Interviewer: What chemical problem does this site on KhpA, an RNA-binding protein from Armatimonadota, pose for a nanobody?

Designer: It mixes charged side chains with proline, leucine and exposed backbone, across helices and loops. A binder must cover the nonpolar parts without stranding polar groups. All structures and binding outcomes here are computed estimates, and none has been measured.

Interviewer: The target sequence is: MSAEPTSPNEDPVAGLLLCIVRGIVDQPDRVELRSIDHGSETSYEVAVAQEDLGKVIGRQGRVANALRQAARAAAMPTRRRVQVEIVS

The starting nanobody is: DVQLQASGGGSVQAGGSLRLSCVASQNILTNSVLGWYRQVPGSQRERVALILGGVTKYAGSVEGRFTISRDNAKNSIYLQMNNLKPEDSAVYYCRATGLRSYWGQGTQVTVSS

Here is the predicted structure of the unmutated complex.
Amino acid sequence: MSAEPTSPNEDPVAGLLLCIVRGIVDQPDRVELRSIDHGSETSYEVAVAQEDLGKVIGRQGRVANALRQAARAAAMPTRRRVQVEIVS
Amino acid sequence: DVQLQASGGGSVQAGGSLRLSCVASQNILTNSVLGWYRQVPGSQRERVALILGGVTKYAGSVEGRFTISRDNAKNSIYLQMNNLKPEDSAVYYCRATGLRSYWGQGTQVTVSS
């Protein structure tokens, strides 16, 4: 049973993802993050308004892929695998 | 544990001004999306104003009349409402959204013609 963080300082991967996504969308108040801990892996779901989905995916998925790479780099000190899914 | 306390509502004549305040019980406003929303009974809650990192956004119906601001030292969010109209009458809610969202309890604004 994973602990759910109450601030970005307690989960730096979540903080990083929220900071980036809220900086690029038009409706930052509709950005929500959910994390699911599967033991050795943490899955992050980042929900955005449907009108913002294209901004977070980017052309040919380039923004989404950069987000995944940033999340993996932020997770390296914990040695956990991370997955990032962007939904609307 | 985290609470937002909204205040500053009241009754005012059309054309008047009110300033709403919202104070957080903890230092949670940094890096959060801060906002004011309003609701009349039987209607959906409407976004009024947002602020994130110095960038503000407003509903078209209030643009030029309302100003959202923050004071991090006081853990407070404000909404300055000028040139109020009867259609601005509603319960106003503050919200702070970090990893989680926190809502204030609401403060009633009533504008009479």

Numbering is sequential along each chain, not by an antibody scheme. How do they meet?

Designer: The binder's V33, L50 and L52 gather around target P28, and the backbone of its T97 and G98 hydrogen-bonds to target R22. Binder Y37, R47 and R95 make polar contacts with target D29, while binder L99 lies against target P5 through P8 and L18. This is the current lead, and each mutation is in the binder.

Interviewer: What does V33N with L52V do to complex formation?

Designer: It is predicted to be strongly disfavoured. V33 in CDR1 and L52 in CDR2 both rest on target R22 and P28, and the candidate has no reliable pose. Making one polar and shortening the other may weaken that nonpolar cover.

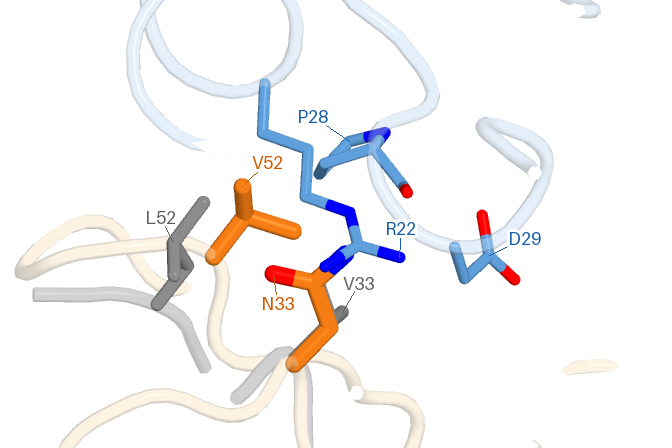
V33N and L52V on the earlier pose near target R22, P28 and D29, with old side chains gray, new ones orange and target residues blue. Throughout, dashed lines are the polar contacts of just the one model drawn; the text counts only contacts that most of the models share.

Interviewer: Does V33H with G98W bind more tightly or more loosely?

Designer: Far more loosely, by prediction. Rings replace the compact valine and the CDR3 glycine beside target R22, and no dependable pose emerges. Crowding is possible, but I cannot assign it to either mutation.

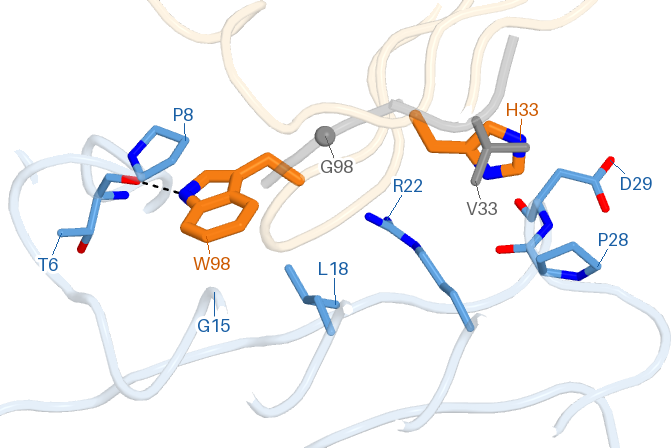
G98W and V33H near target P8, L18, R22 and P28.

Interviewer: What is the net effect of L52E with Y102N?

Designer: A large predicted loss, with no trustworthy pose. Y102 in CDR3 has no lasting contact to lose, whereas L52 covers target P28, where a carboxylate may be costly to bury.

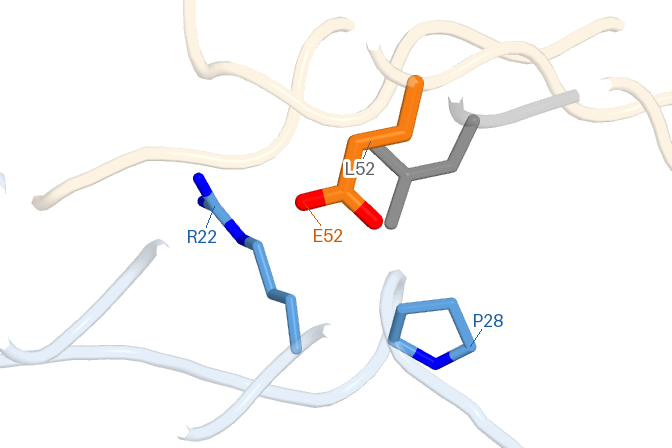
L52E beside target R22 and P28.

Interviewer: Does binding rise after R95N with L99S?

Designer: No, it is predicted to fall sharply, and the placement becomes uncertain. In CDR3, R95 hydrogen-bonds to target D29's backbone and L99 covers target P8 and L18. Shorter polar residues probably cannot do both jobs.

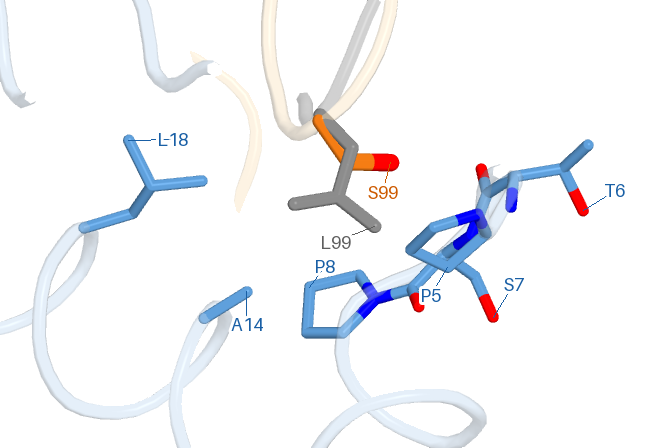
L99S on the earlier pose near target P5, P8 and L18.

Interviewer: Is N31D with Y102F a poorer binder?

Designer: Yes, a much poorer one in the model, without a settled pose. N31 in CDR1 only grazes target R22, and Y102 makes no steady contact, so the contacts do not explain this.

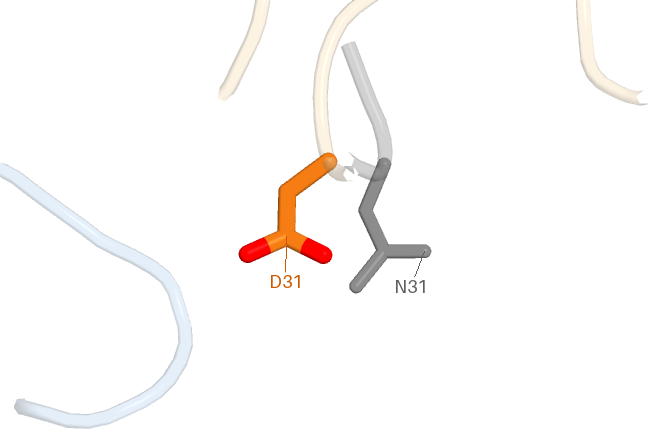
N31D on the earlier pose, with no target residue close enough to draw.

Interviewer: What do you expect from R95K with L99A?

Designer: Greatly diminished binding is expected, again without a reliable pose. Lysine keeps the charge but may miss target D29's backbone, and alanine offers little to cover target L18. Either could matter.

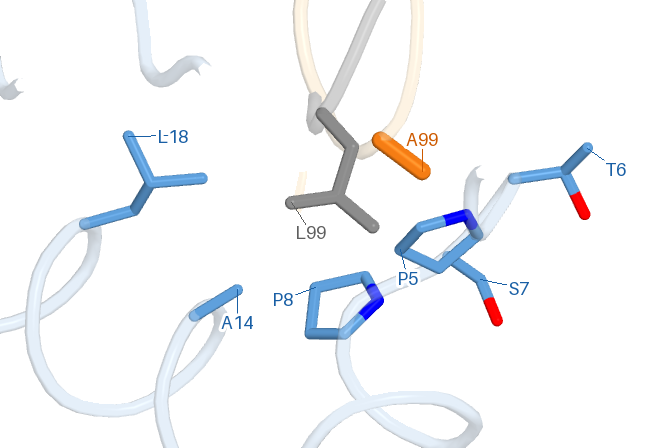
L99A on the earlier pose near target P5, P8 and L18.

Interviewer: How does L52Y with T97L affect complex formation?

Designer: It is predicted to be strongly favoured, and this becomes the current lead. L97 keeps threonine's backbone hydrogen bond to target R22 and adds packing against R22 and D29. Y52 stays on R22 but leaves P28, and binder R95 gains a salt bridge to target E32. Leucine plausibly suits the nonpolar stretch of arginine's side chain, though the mutations share the credit.

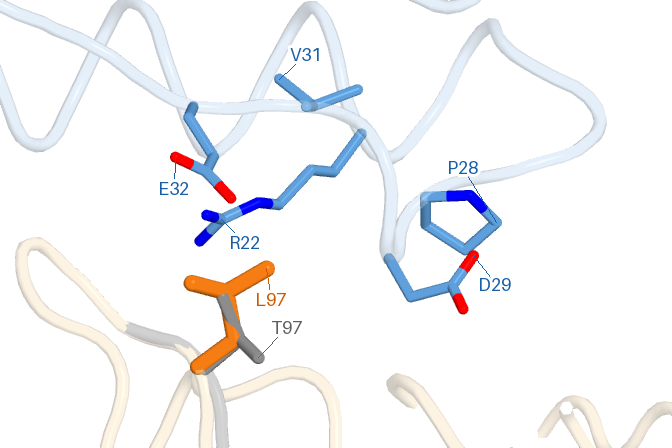
T97L near target R22, D29 and E32.

Interviewer: Is binding tighter or looser with L29F and L34P?

Designer: The prediction is much looser. Neither CDR1 position holds the target before or after, yet binder L50 loses target P28, and R95 loses target D29 and E32. The damage looks indirect, perhaps because proline or the bulkier ring distorts the nanobody.

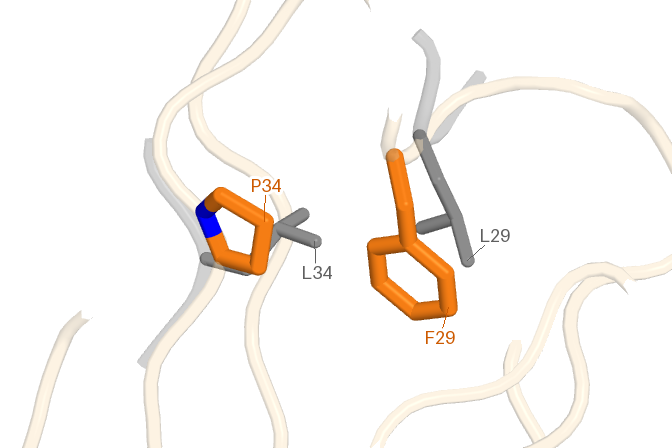
L29F and L34P, with no target residue close enough to draw.

Interviewer: What is the net result of Y52V with G98S?

Designer: A predicted loss. V52 touches target P28 instead of R22, while S98 keeps glycine's backbone bond to R22. Binder L97 loses its own bond to R22 and V33 leaves P28, suggesting a looser fit around both.

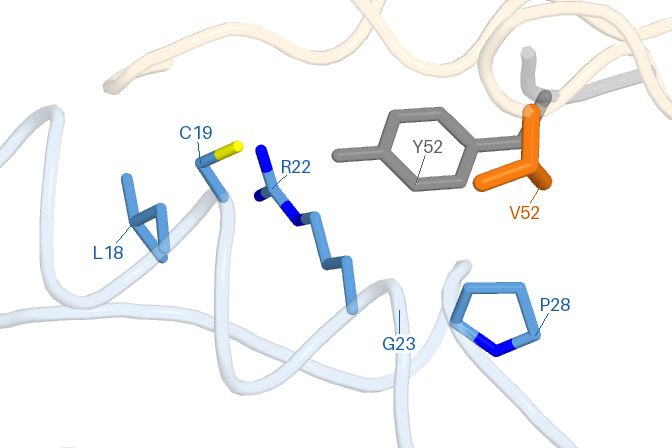
Y52V near target R22, G23 and P28.

Interviewer: Does binding go up with N31Y and G98F?

Designer: Yes, it is predicted to rise, making this the current lead. Y31, where asparagine merely brushed target R22, hydrogen-bonds to target T6's backbone and packs along T6, S7 and P8. F98 keeps the backbone bond to R22 and covers that same stretch plus G15 and L18. Binder L99 also reaches target E4 and L33. The broader cover apparently outweighs losing R95's links to D29 and E32 and L97's bond to R22.

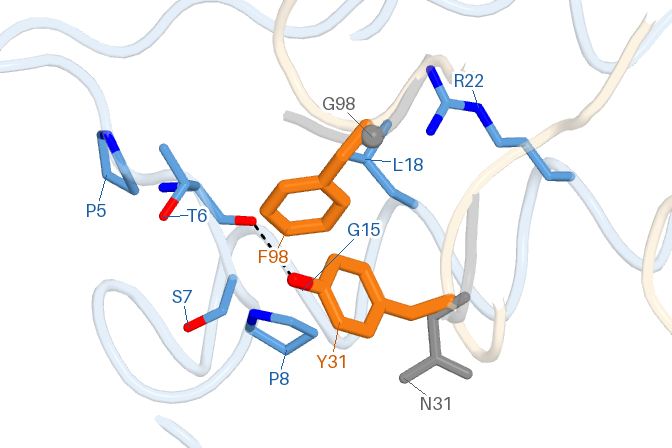
G98F and N31Y near target T6, S7, P8, G15, L18 and R22.

Interviewer: Does Y52F with K57H make a poorer binder?

Designer: Yes, far poorer by prediction, and the pose changes. In the current lead, Y52 lies on target R22 and P28, and K57 in CDR2 hydrogen-bonds to target D26's backbone. F52 instead meets target I20, A66 and L67, and H57 holds nothing steadily. The lost polar groups may help fix the orientation.

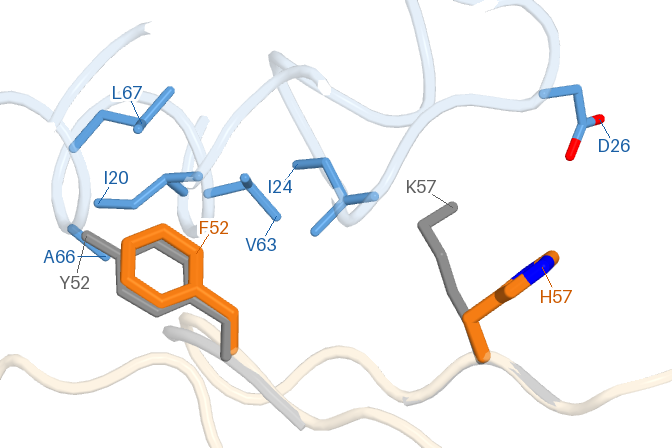
Y52F and K57H, with the old binder laid onto the new pose, near target I20, D26, A66 and L67.

Interviewer: What is the expected effect of F98Y with Y102F?

Designer: Essentially none, so the current lead stays. Y98 keeps phenylalanine's contacts except target G15, and F102 gives up only a faint touch on target T6. The added hydroxyl seems tolerated.

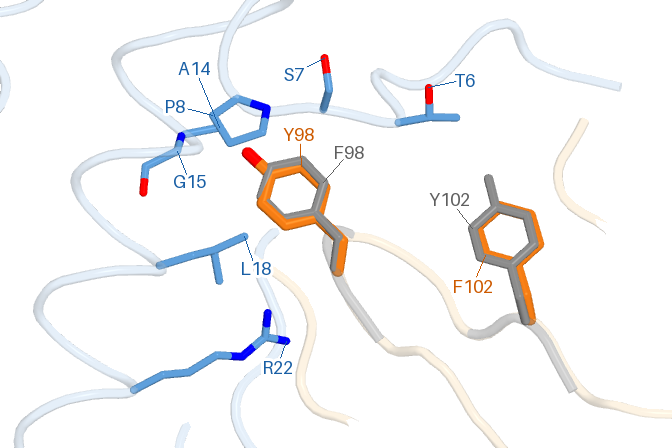
F98Y and Y102F near target T6, P8, G15 and L18.

Interviewer: What happens to complex formation with L97M and F98H?

Designer: It is predicted to be disfavoured. M97 keeps target D29 but stops packing on R22. H98 retains L18 and the backbone bond to R22, but loses T6 through P8 and G15. Binder Y31 also releases T6. A new salt bridge from K57 to target D26 apparently cannot offset the thinner cover.

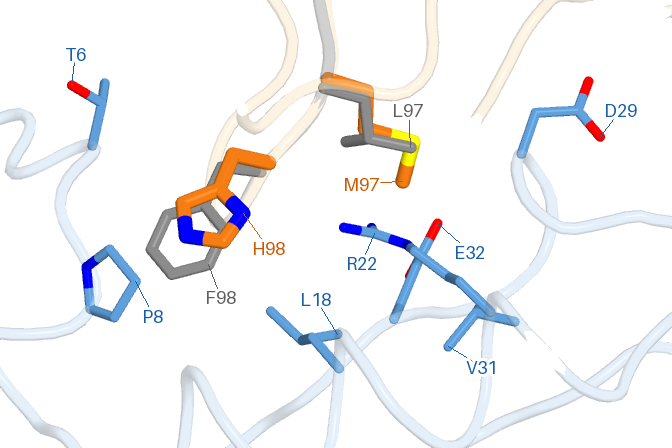
F98H and L97M near target T6, L18, R22 and D29.

Interviewer: Does L97P with F98E tighten or loosen binding?

Designer: It is predicted to loosen it greatly, leaving no credible pose. Proline constrains the loop that meets target R22, and glutamate puts charge where phenylalanine covers target P8 and L18.

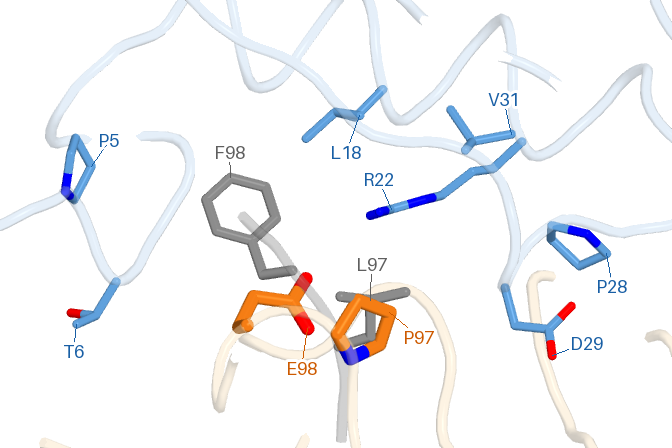
F98E and L97P on the earlier pose near target L18, R22 and D29.

Interviewer: And the net effect of L97P with F98L?

Designer: A large predicted loss, also without a reliable pose. Keeping position 98 nonpolar does not rescue the contacts around target R22. That casts suspicion on the shared proline, although both candidates also lose the ring.

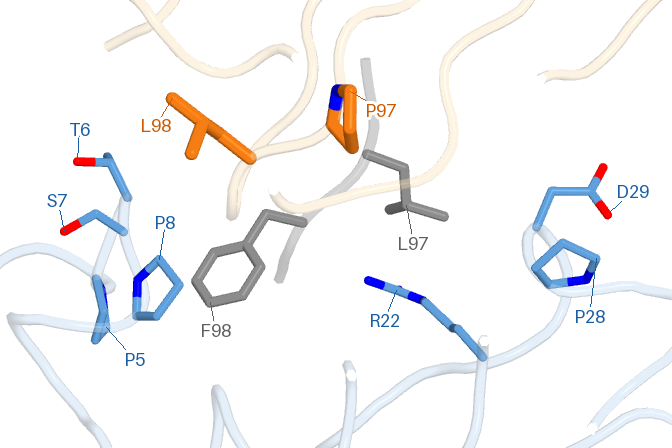
F98L and L97P on the earlier pose near target P8, R22 and D29.

Interviewer: Does binding increase with Y31M and Y52W?

Designer: No, it is predicted to fall. M31 keeps only target P8, losing tyrosine's hydrogen bond and packing at T6 and S7. W52 stays on target R22 and P28 and adds a bond to R22's backbone, but binder K57 stops packing on D26, and L99 on E4. The losses seem to dominate.

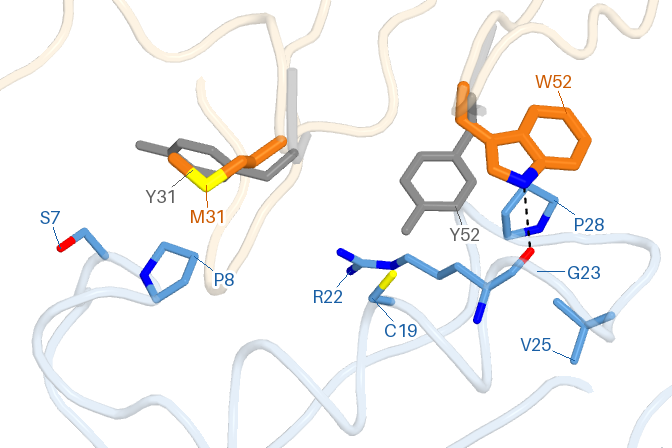
Y52W and Y31M near target S7, P8, R22 and P28.

Interviewer: Is Y52N with L99V a poorer binder?

Designer: No, it is predicted to be better and becomes the current lead. N52 keeps target P28 and trades packing on R22 for a hydrogen bond to its backbone. V99 keeps target E4 and P5 but releases L18 and L33. Binder L97 regains its backbone bond to R22, and F98 reaches P5. Smaller side chains may let the loops settle, though neither mutation is isolated.

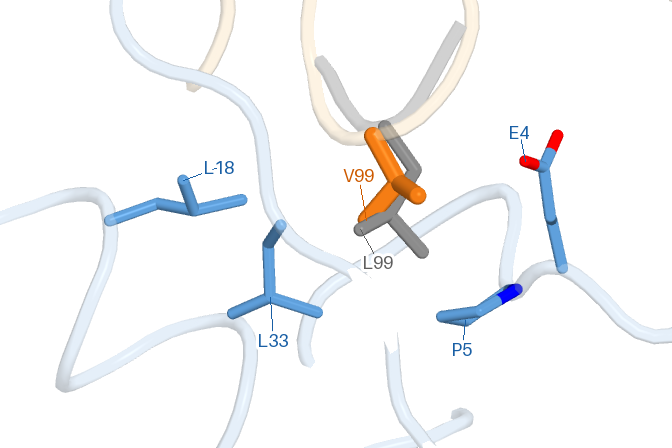
L99V near target E4, P5, L18 and L33.

Interviewer: Which design is best overall?

Designer: That last candidate, with a confidently modelled interface and far better predicted binding than the start. It carries N31Y, L52N, T97L, G98F and L99V.

Its sequence is: DVQLQASGGGSVQAGGSLRLSCVASQNILTYSVLGWYRQVPGSQRERVALINGGVTKYAGSVEGRFTISRDNAKNSIYLQMNNLKPEDSAVYYCRALFVRSYWGQGTQVTVSS

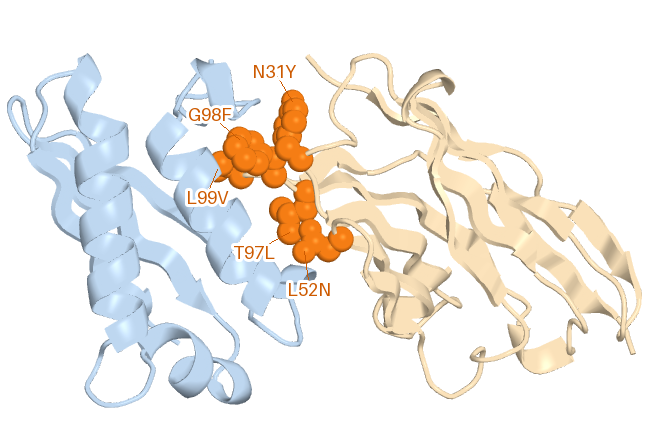
The final complex, with the target pale blue, the binder pale orange and side chains that differ from the start as orange spheres.

Interviewer: What does this target want from a binder?

Designer: The predictions favour aromatic cover of target T6 through P8 and L18, from tyrosine at binder position 31 and phenylalanine or tyrosine at 98. They favour leucine at 97 against target R22, with the backbone of 97 and 98 bonding to it, and a modest nonpolar residue at 99 by target P5.

Around target P28, the favoured design has V33, L50 and an asparagine at 52 that reaches R22's backbone. Its polar anchors are Y37 and R47 to target D29, K57 to D26, and R100 to S2 and E4.

The predictions discourage proline at 34 or 97, glutamate at 52 or 98, polar replacements at 33, and serine or alanine at 99. Every mutation comes paired with another, so these preferences remain inferences.